The starting design is a 118-residue nanobody set against a largely helical site on a DUF6624 domain-containing protein from Acetobacteraceae.

Target sequence: MAMFNTDWDNSQWVRGILKTHGWTRIVKAGKKSSRMMWLLIQHADNDPALQVMALRQIEPLMKTGQFDKADYALLTDRVSLATVGTQYYGSQLSCQHNHYAPFSLDAKGSDPKVLDARRASMGLMSEAKYLTYLPPHC

Starting nanobody: QVQLVESGGGLVQPGGSLRLSCVASGFTFIRYTDNWFRQAPGKEREFVAGVSDDGGLTYYADSVKGRFTVSRDDAKNTVYLQMNSLKPEDTGVYYCKRHGLVVREDLWGQGTQVTVSS

Residues are numbered sequentially along each chain, not by an antibody scheme. All structures and binding changes here are computed predictions, not experimental observations.

All three binding loops reach the target. CDR1 lies against the target's Tyr100, Tyr133 and Leu134, and also meets Asp71, Leu39 and His43. CDR2 faces the helix bearing Lys32, Arg35 and Met36. CDR3 runs past Trp38, Gln42 and Arg78 and forms a backbone hydrogen bond with the target strand at Leu93. Each round changes the best design so far, called the parent, and is judged against it.

## Round 1: Binder position 33

With p.Thr33Ala in CDR1, predicted affinity falls sharply. In the parent, this threonine packs against the target's Leu39 and His43 and hydrogen-bonds to the histidine. Alanine has neither the hydroxyl nor the branch, and the variant has no reliable modelled placement. A close fit to this patch probably matters.

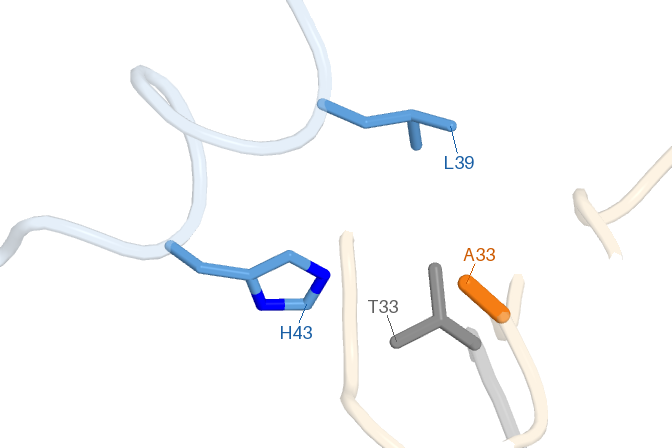
The p.Thr33Ala change beside target Leu39 and His43, with the old side chain in gray, the new one in orange and target residues in blue. Throughout, dashed lines are the polar contacts of just the one model drawn; the text counts only contacts that most of the models share.

## Round 2: Binder position 99

The CDR3 change p.His99Phe leaves predicted binding essentially unchanged. Both rings rest against the target's His43, so histidine's polar nitrogens seem dispensable here. Elsewhere, the binder's Thr33 stops packing on Leu39 and its Leu101 on His43. The parent stays.

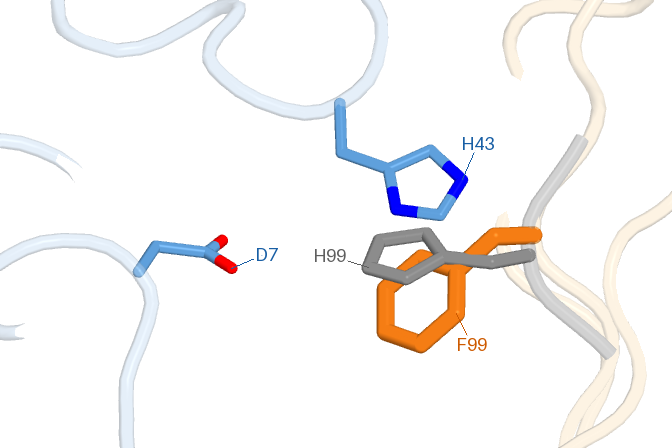
The p.His99Phe change with target Asp7 and His43.

## Round 3: Binder positions 31 and 103

Combining p.Arg31Val in CDR1 with p.Val103Phe in CDR3 gives a design far inferior by the score. The parent's Arg31 forms a salt bridge with the target's Asp71, despite sitting near the positive Arg35, while its Val103 packs against the target's Tyr100. Valine cannot keep that bridge, and phenylalanine needs more room. The variant's position is uncertain, and this round cannot separate the two effects.

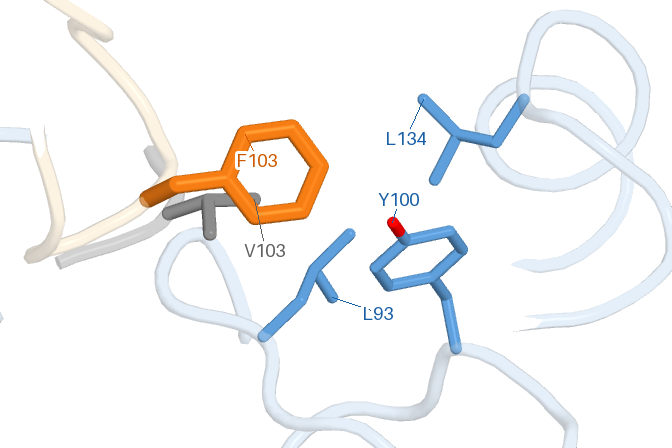
The p.Val103Phe change with target Leu93, Tyr100 and Leu134.

## Round 4: Binder positions 27 and 29

Predicted binding is reduced by p.Phe27Pro and p.Phe29Gly together. In the parent's CDR1, Phe29 lies against the target's Tyr133 and Phe27 just grazes Pro135. The pair removes both aromatic rings and alters the backbone's freedom, since proline restricts it and glycine loosens it. Either lost packing or a reshaped loop could explain why no dependable complex emerges.

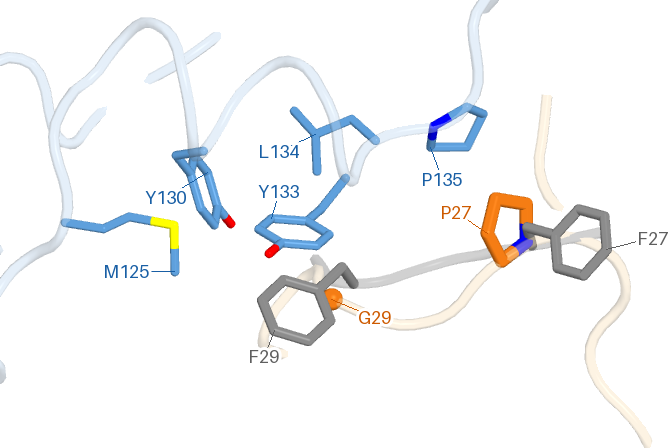
The p.Phe27Pro and p.Phe29Gly changes with target Met125, Tyr130, Tyr133, Leu134 and Pro135.

## Round 5: Binder position 53

After p.Asp53Gly in CDR2, predicted affinity falls. The aspartate forms a salt bridge with the target's Arg35, and glycine offers nothing in its place. The model cannot seat this variant with confidence, which suggests that the neighbouring Asp54 is not enough by itself.

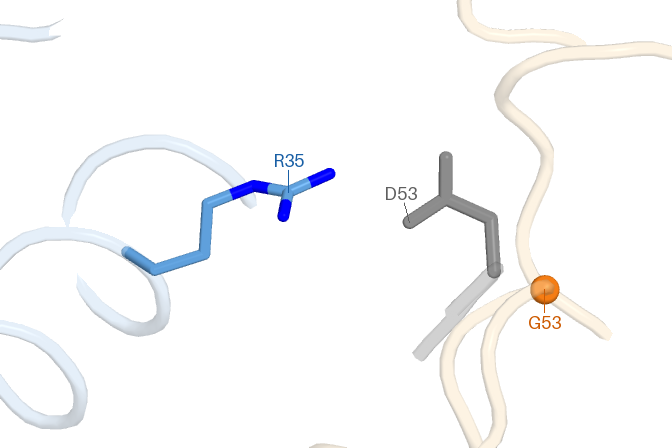
The p.Asp53Gly change with target Arg35.

## Round 6: Binder position 100

The variant carrying p.Gly100Glu in CDR3 is inferior by the score. Glycine hydrogen-bonds to the target's Arg78 through its backbone, which glutamate could in principle do too. With no trustworthy structure for the variant, the contacts leave the result unexplained. A charged side chain may simply be a poor fit here.

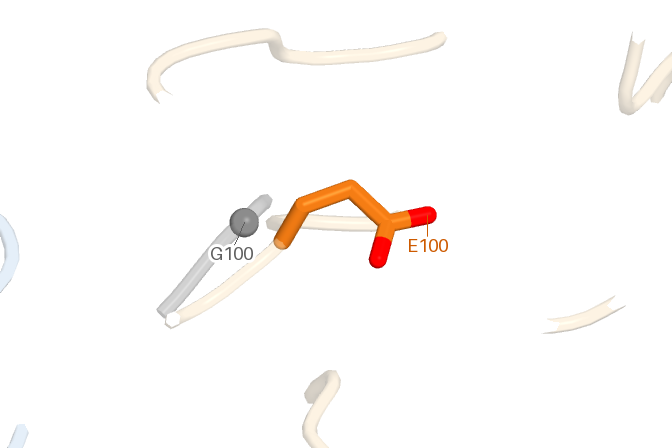
The p.Gly100Glu change, with no target residue near enough to be drawn.

## Round 7: Binder position 104

Reversing a CDR3 charge with p.Arg104Glu reduces predicted binding. The parent's arginine sits near the target's Arg78, a like charge, so an acid might seem attractive. But the arginine also packs on the target's Phe103, and the target's acidic Asp45 is nearby. Glutamate may give up packing and trade one repulsion for another, though its placement is too uncertain to tell.

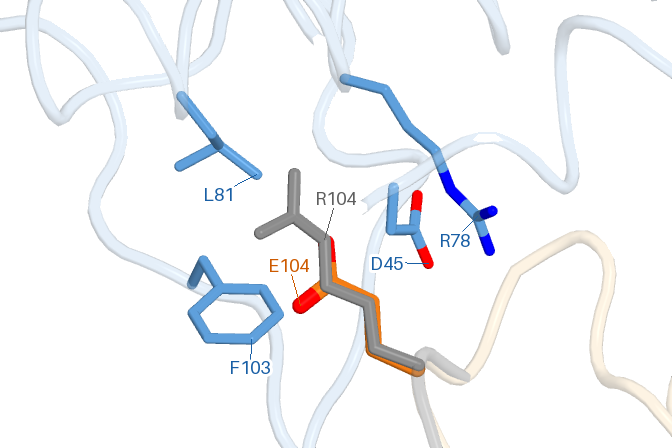
The p.Arg104Glu change with target Asp45, Arg78, Leu81 and Phe103.

## Round 8: Binder position 54

Predicted affinity drops steeply with p.Asp54Trp in CDR2. Like its neighbour, this aspartate pairs with the target's Arg35. Tryptophan removes the charge and adds a large ring, and no convincing docked arrangement results. The lost bridge, crowding or both may be responsible.

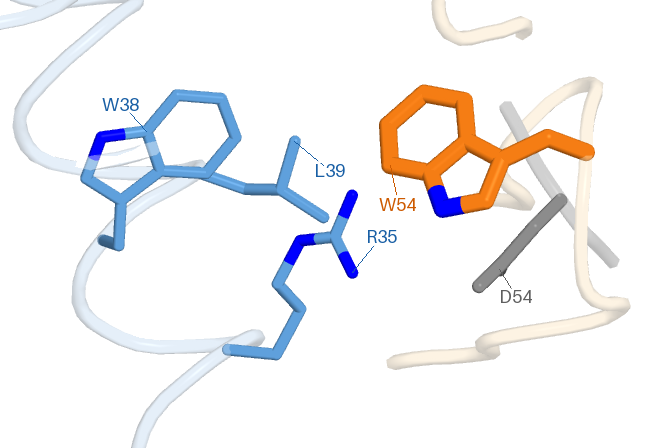
The p.Asp54Trp change with target Arg35, Trp38 and Leu39.

## Round 9: Binder positions 33 and 57

The pairing of p.Thr33Ser in CDR1 and p.Leu57Glu in CDR2 is far inferior by the score. Serine keeps a hydroxyl but lacks the methyl group of the threonine that fits against the target's Leu39 and His43. The binder's Leu57 lies along the target's Lys32, Arg35 and Met36. Although two of these are positive, their long carbon stems may suit leucine better than an acid. The variant's placement is unreliable, and neither change can be singled out.

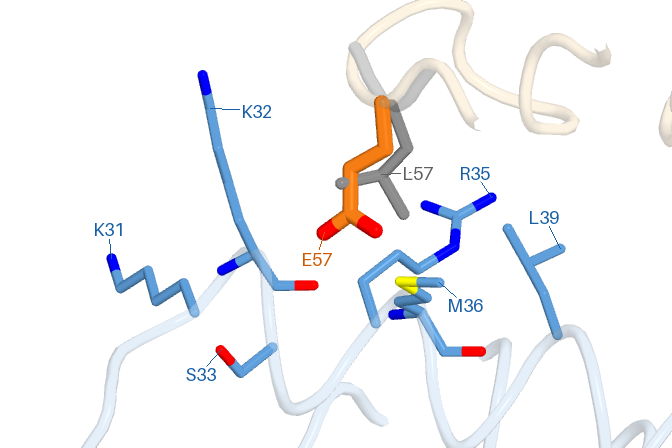
The p.Leu57Glu change, with the variant laid onto the parent's pose, beside target Lys31, Lys32, Ser33, Arg35, Met36 and Leu39.

## Round 10: Binder positions 102 and 104

With p.Val102Ala and p.Arg104Tyr in CDR3, predicted affinity rises. Alanine gives up valine's packing on the target's Leu74 but keeps the backbone hydrogen bond to Leu93. Tyrosine removes the like charge near the target's Arg78 and packs against Asp45, Arg78 and Leu81 as well as Phe103. A neutral ring plausibly suits this mix of charged and greasy neighbours.

The binder's Arg31 now reaches Leu74, while its Val103 gains packing on Leu93 and a backbone hydrogen bond to Arg78. The credit belongs to the pair, and both changes carry forward into the new parent.

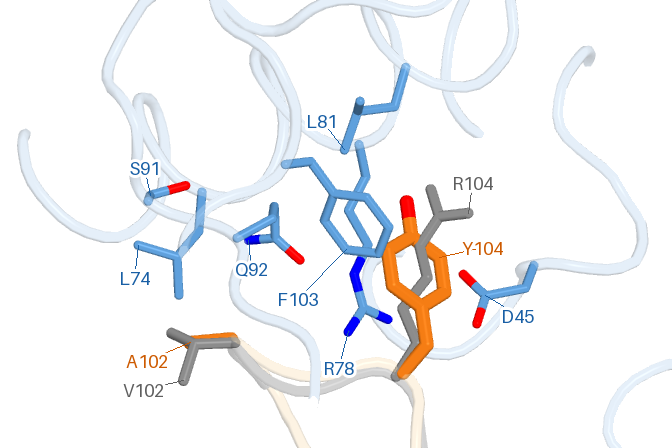
The p.Arg104Tyr and p.Val102Ala changes with target Asp45, Leu74, Arg78, Leu81, Ser91, Gln92 and Phe103.

## Round 11: Binder positions 99 and 100

Predicted binding is improved when p.His99Trp and p.Gly100Val enter CDR3 together. Tryptophan loses the hydrogen bond that histidine makes to the target's His43 in this parent, but spreads across both Gln42 and His43. Valine only brushes the target's Leu134, and glycine's backbone bonds to His43 and Arg78 disappear.

The binder also shifts. Its Phe27 settles onto the target's Leu134 and Pro135, its Ile30 moves from Tyr100 and Leu134 to Tyr130, and its Arg31 leaves Leu74. Broader ring packing or the new seating may outweigh the lost bonds, but neither change is tested alone. Both join the parent.

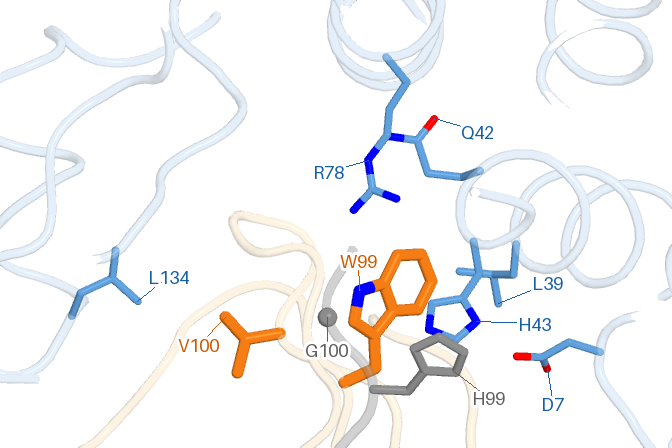
The p.His99Trp and p.Gly100Val changes with target Asp7, Leu39, Gln42, His43, Arg78 and Leu134.

## Round 12: Binder positions 28 and 31

Two CDR1 changes, p.Thr28Asn and p.Arg31Tyr, greatly reduce predicted binding. Thr28 makes only glancing contact with the target's Tyr133, whereas Arg31 holds the salt bridge to Asp71 that tyrosine cannot form. That makes position 31 the likelier cause, although the changes come together and the model finds no firm placement.

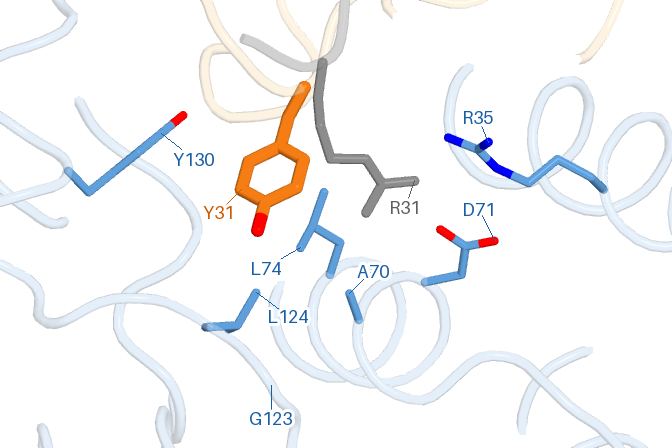
The p.Arg31Tyr change with target Arg35, Ala70, Asp71, Leu74, Gly123, Leu124 and Tyr130.

## Round 13: Binder positions 33 and 101

For p.Thr33Gly in CDR1 with p.Leu101Arg in CDR3, predicted affinity falls a long way. The parent's Thr33 packs on the target's Leu39, and its Leu101 nestles against Trp38 and Leu74 while bonding to Gln92 through its backbone. Glycine removes one side chain, and arginine brings a charge to a hydrophobic spot. Either could be costly, and the complex is too uncertain to show which.

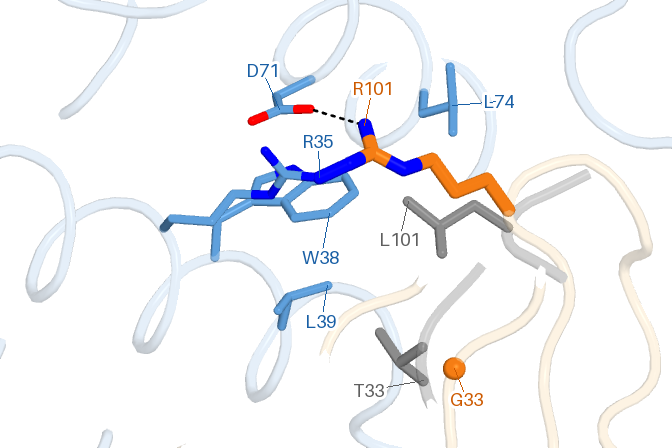
The p.Leu101Arg and p.Thr33Gly changes with target Arg35, Trp38, Leu39, Asp71 and Leu74.

## Round 14: Binder positions 31 and 101

A design with p.Arg31Lys and p.Leu101Pro is far inferior by the score. Lysine remains close to the target's positive Arg35 but misses the bridge to Asp71, so charge alone apparently does not replace arginine's reach and shape. Proline keeps the contact with Trp38 and the backbone bond to Gln92 but loses Leu74.

The binder shifts, gaining contacts that include a backbone bond from its Tyr104 to the target's Leu93, while its Phe27, Tyr59 and Ala102 each lose packing. The gains evidently do not compensate, and the two changes' shares remain unknown.

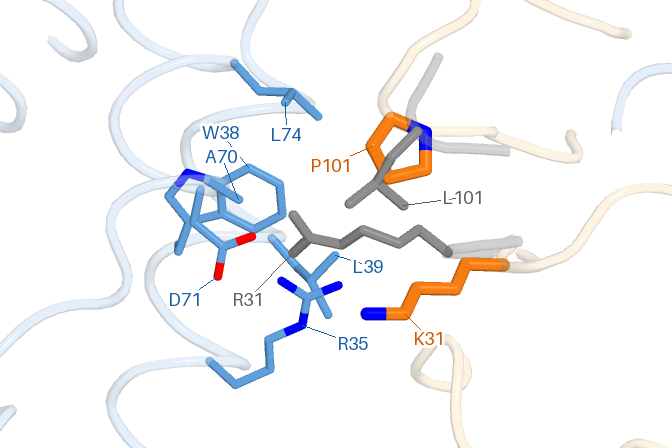
The p.Leu101Pro and p.Arg31Lys changes with target Arg35, Trp38, Leu39, Ala70, Asp71 and Leu74.

## Round 15: Binder position 103

On its own, p.Val103Phe raises predicted affinity. Phenylalanine keeps valine's backbone bond to the target's Arg78 and its packing on Leu93 and Tyr100, while the binder's framework Phe47 moves from the target's Phe4 to Met3. With the same partners at position 103, the explanation is not obvious, but the larger ring may fill the space better. This variant becomes the parent.

The result points toward p.Arg31Val as the problem in round 3, though that round used a different parent.

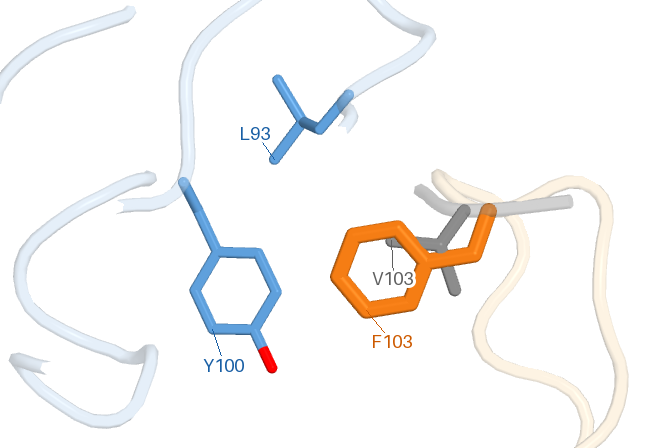
The p.Val103Phe change with target Leu93 and Tyr100.

## Round 16: Binder position 33

Predicted binding is reduced with p.Thr33Tyr. Tyrosine still packs on the target's Leu39, but the binder's Asp53 loses both Leu39 and its salt bridge to Arg35, which Asp54 takes up instead. The binder's Thr28 and Phe29 gain packing on Tyr133 and Met125 respectively, and its Val2 leaves Pro135. The ring may be too bulky to leave its neighbours in place, so threonine stays.

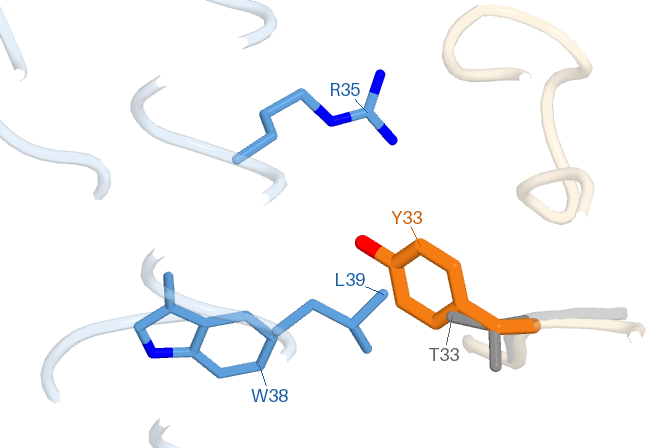
The p.Thr33Tyr change with target Arg35, Trp38 and Leu39.

## The resulting design

The best design overall comes from round 15 and carries p.His99Trp, p.Gly100Val, p.Val102Ala, p.Val103Phe and p.Arg104Tyr, all in CDR3. It is far superior to the start by the score, and its interface is modelled with confidence.

Final sequence: QVQLVESGGGLVQPGGSLRLSCVASGFTFIRYTDNWFRQAPGKEREFVAGVSDDGGLTYYADSVKGRFTVSRDDAKNTVYLQMNSLKPEDTGVYYCKRWVLAFYEDLWGQGTQVTVSS

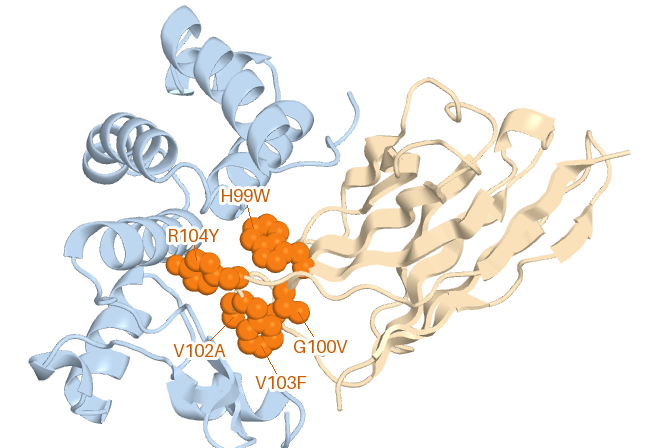
The whole final complex, with the target in pale blue, the binder in pale orange and side chains that differ from the start as orange spheres.

## What this target wants

The predictions favor a CDR3 rich in aromatic and nonpolar side chains. The binder's Trp99 covers the target's Leu39, Gln42 and His43, Phe103 meets Leu93 and Tyr100, and Tyr104 fills the patch around Arg78 and Leu81. Only the gain at position 103 is isolated. Between these rings, Leu101 fits against the target's Trp38 and Leu74, and a small Ala102 preserves the backbone bond to Leu93.

In the other loops, the predictions favor keeping the binder's Arg31 for the target's Asp71, Asp53 for Arg35, and a compact, branched Thr33 for Leu39. Asp54 also looks worth retaining, although its salt bridge is absent from the final model. Hydrophobic residues at binder positions 27, 29 and 30 cover the target's Tyr130 to Pro135 stretch, and Leu57 lies along Lys32 and Arg35.

They argue against shrinking or enlarging binder position 33, stripping the CDR2 aspartates, or putting glutamate at 100 or 104. Paired changes also caution against replacing Arg31, Leu57, Leu101 or the CDR1 phenylalanines. A positive residue nearby on the target is not reason enough to add an acid, and around Arg78 the predictions favor neutral side chains that pack.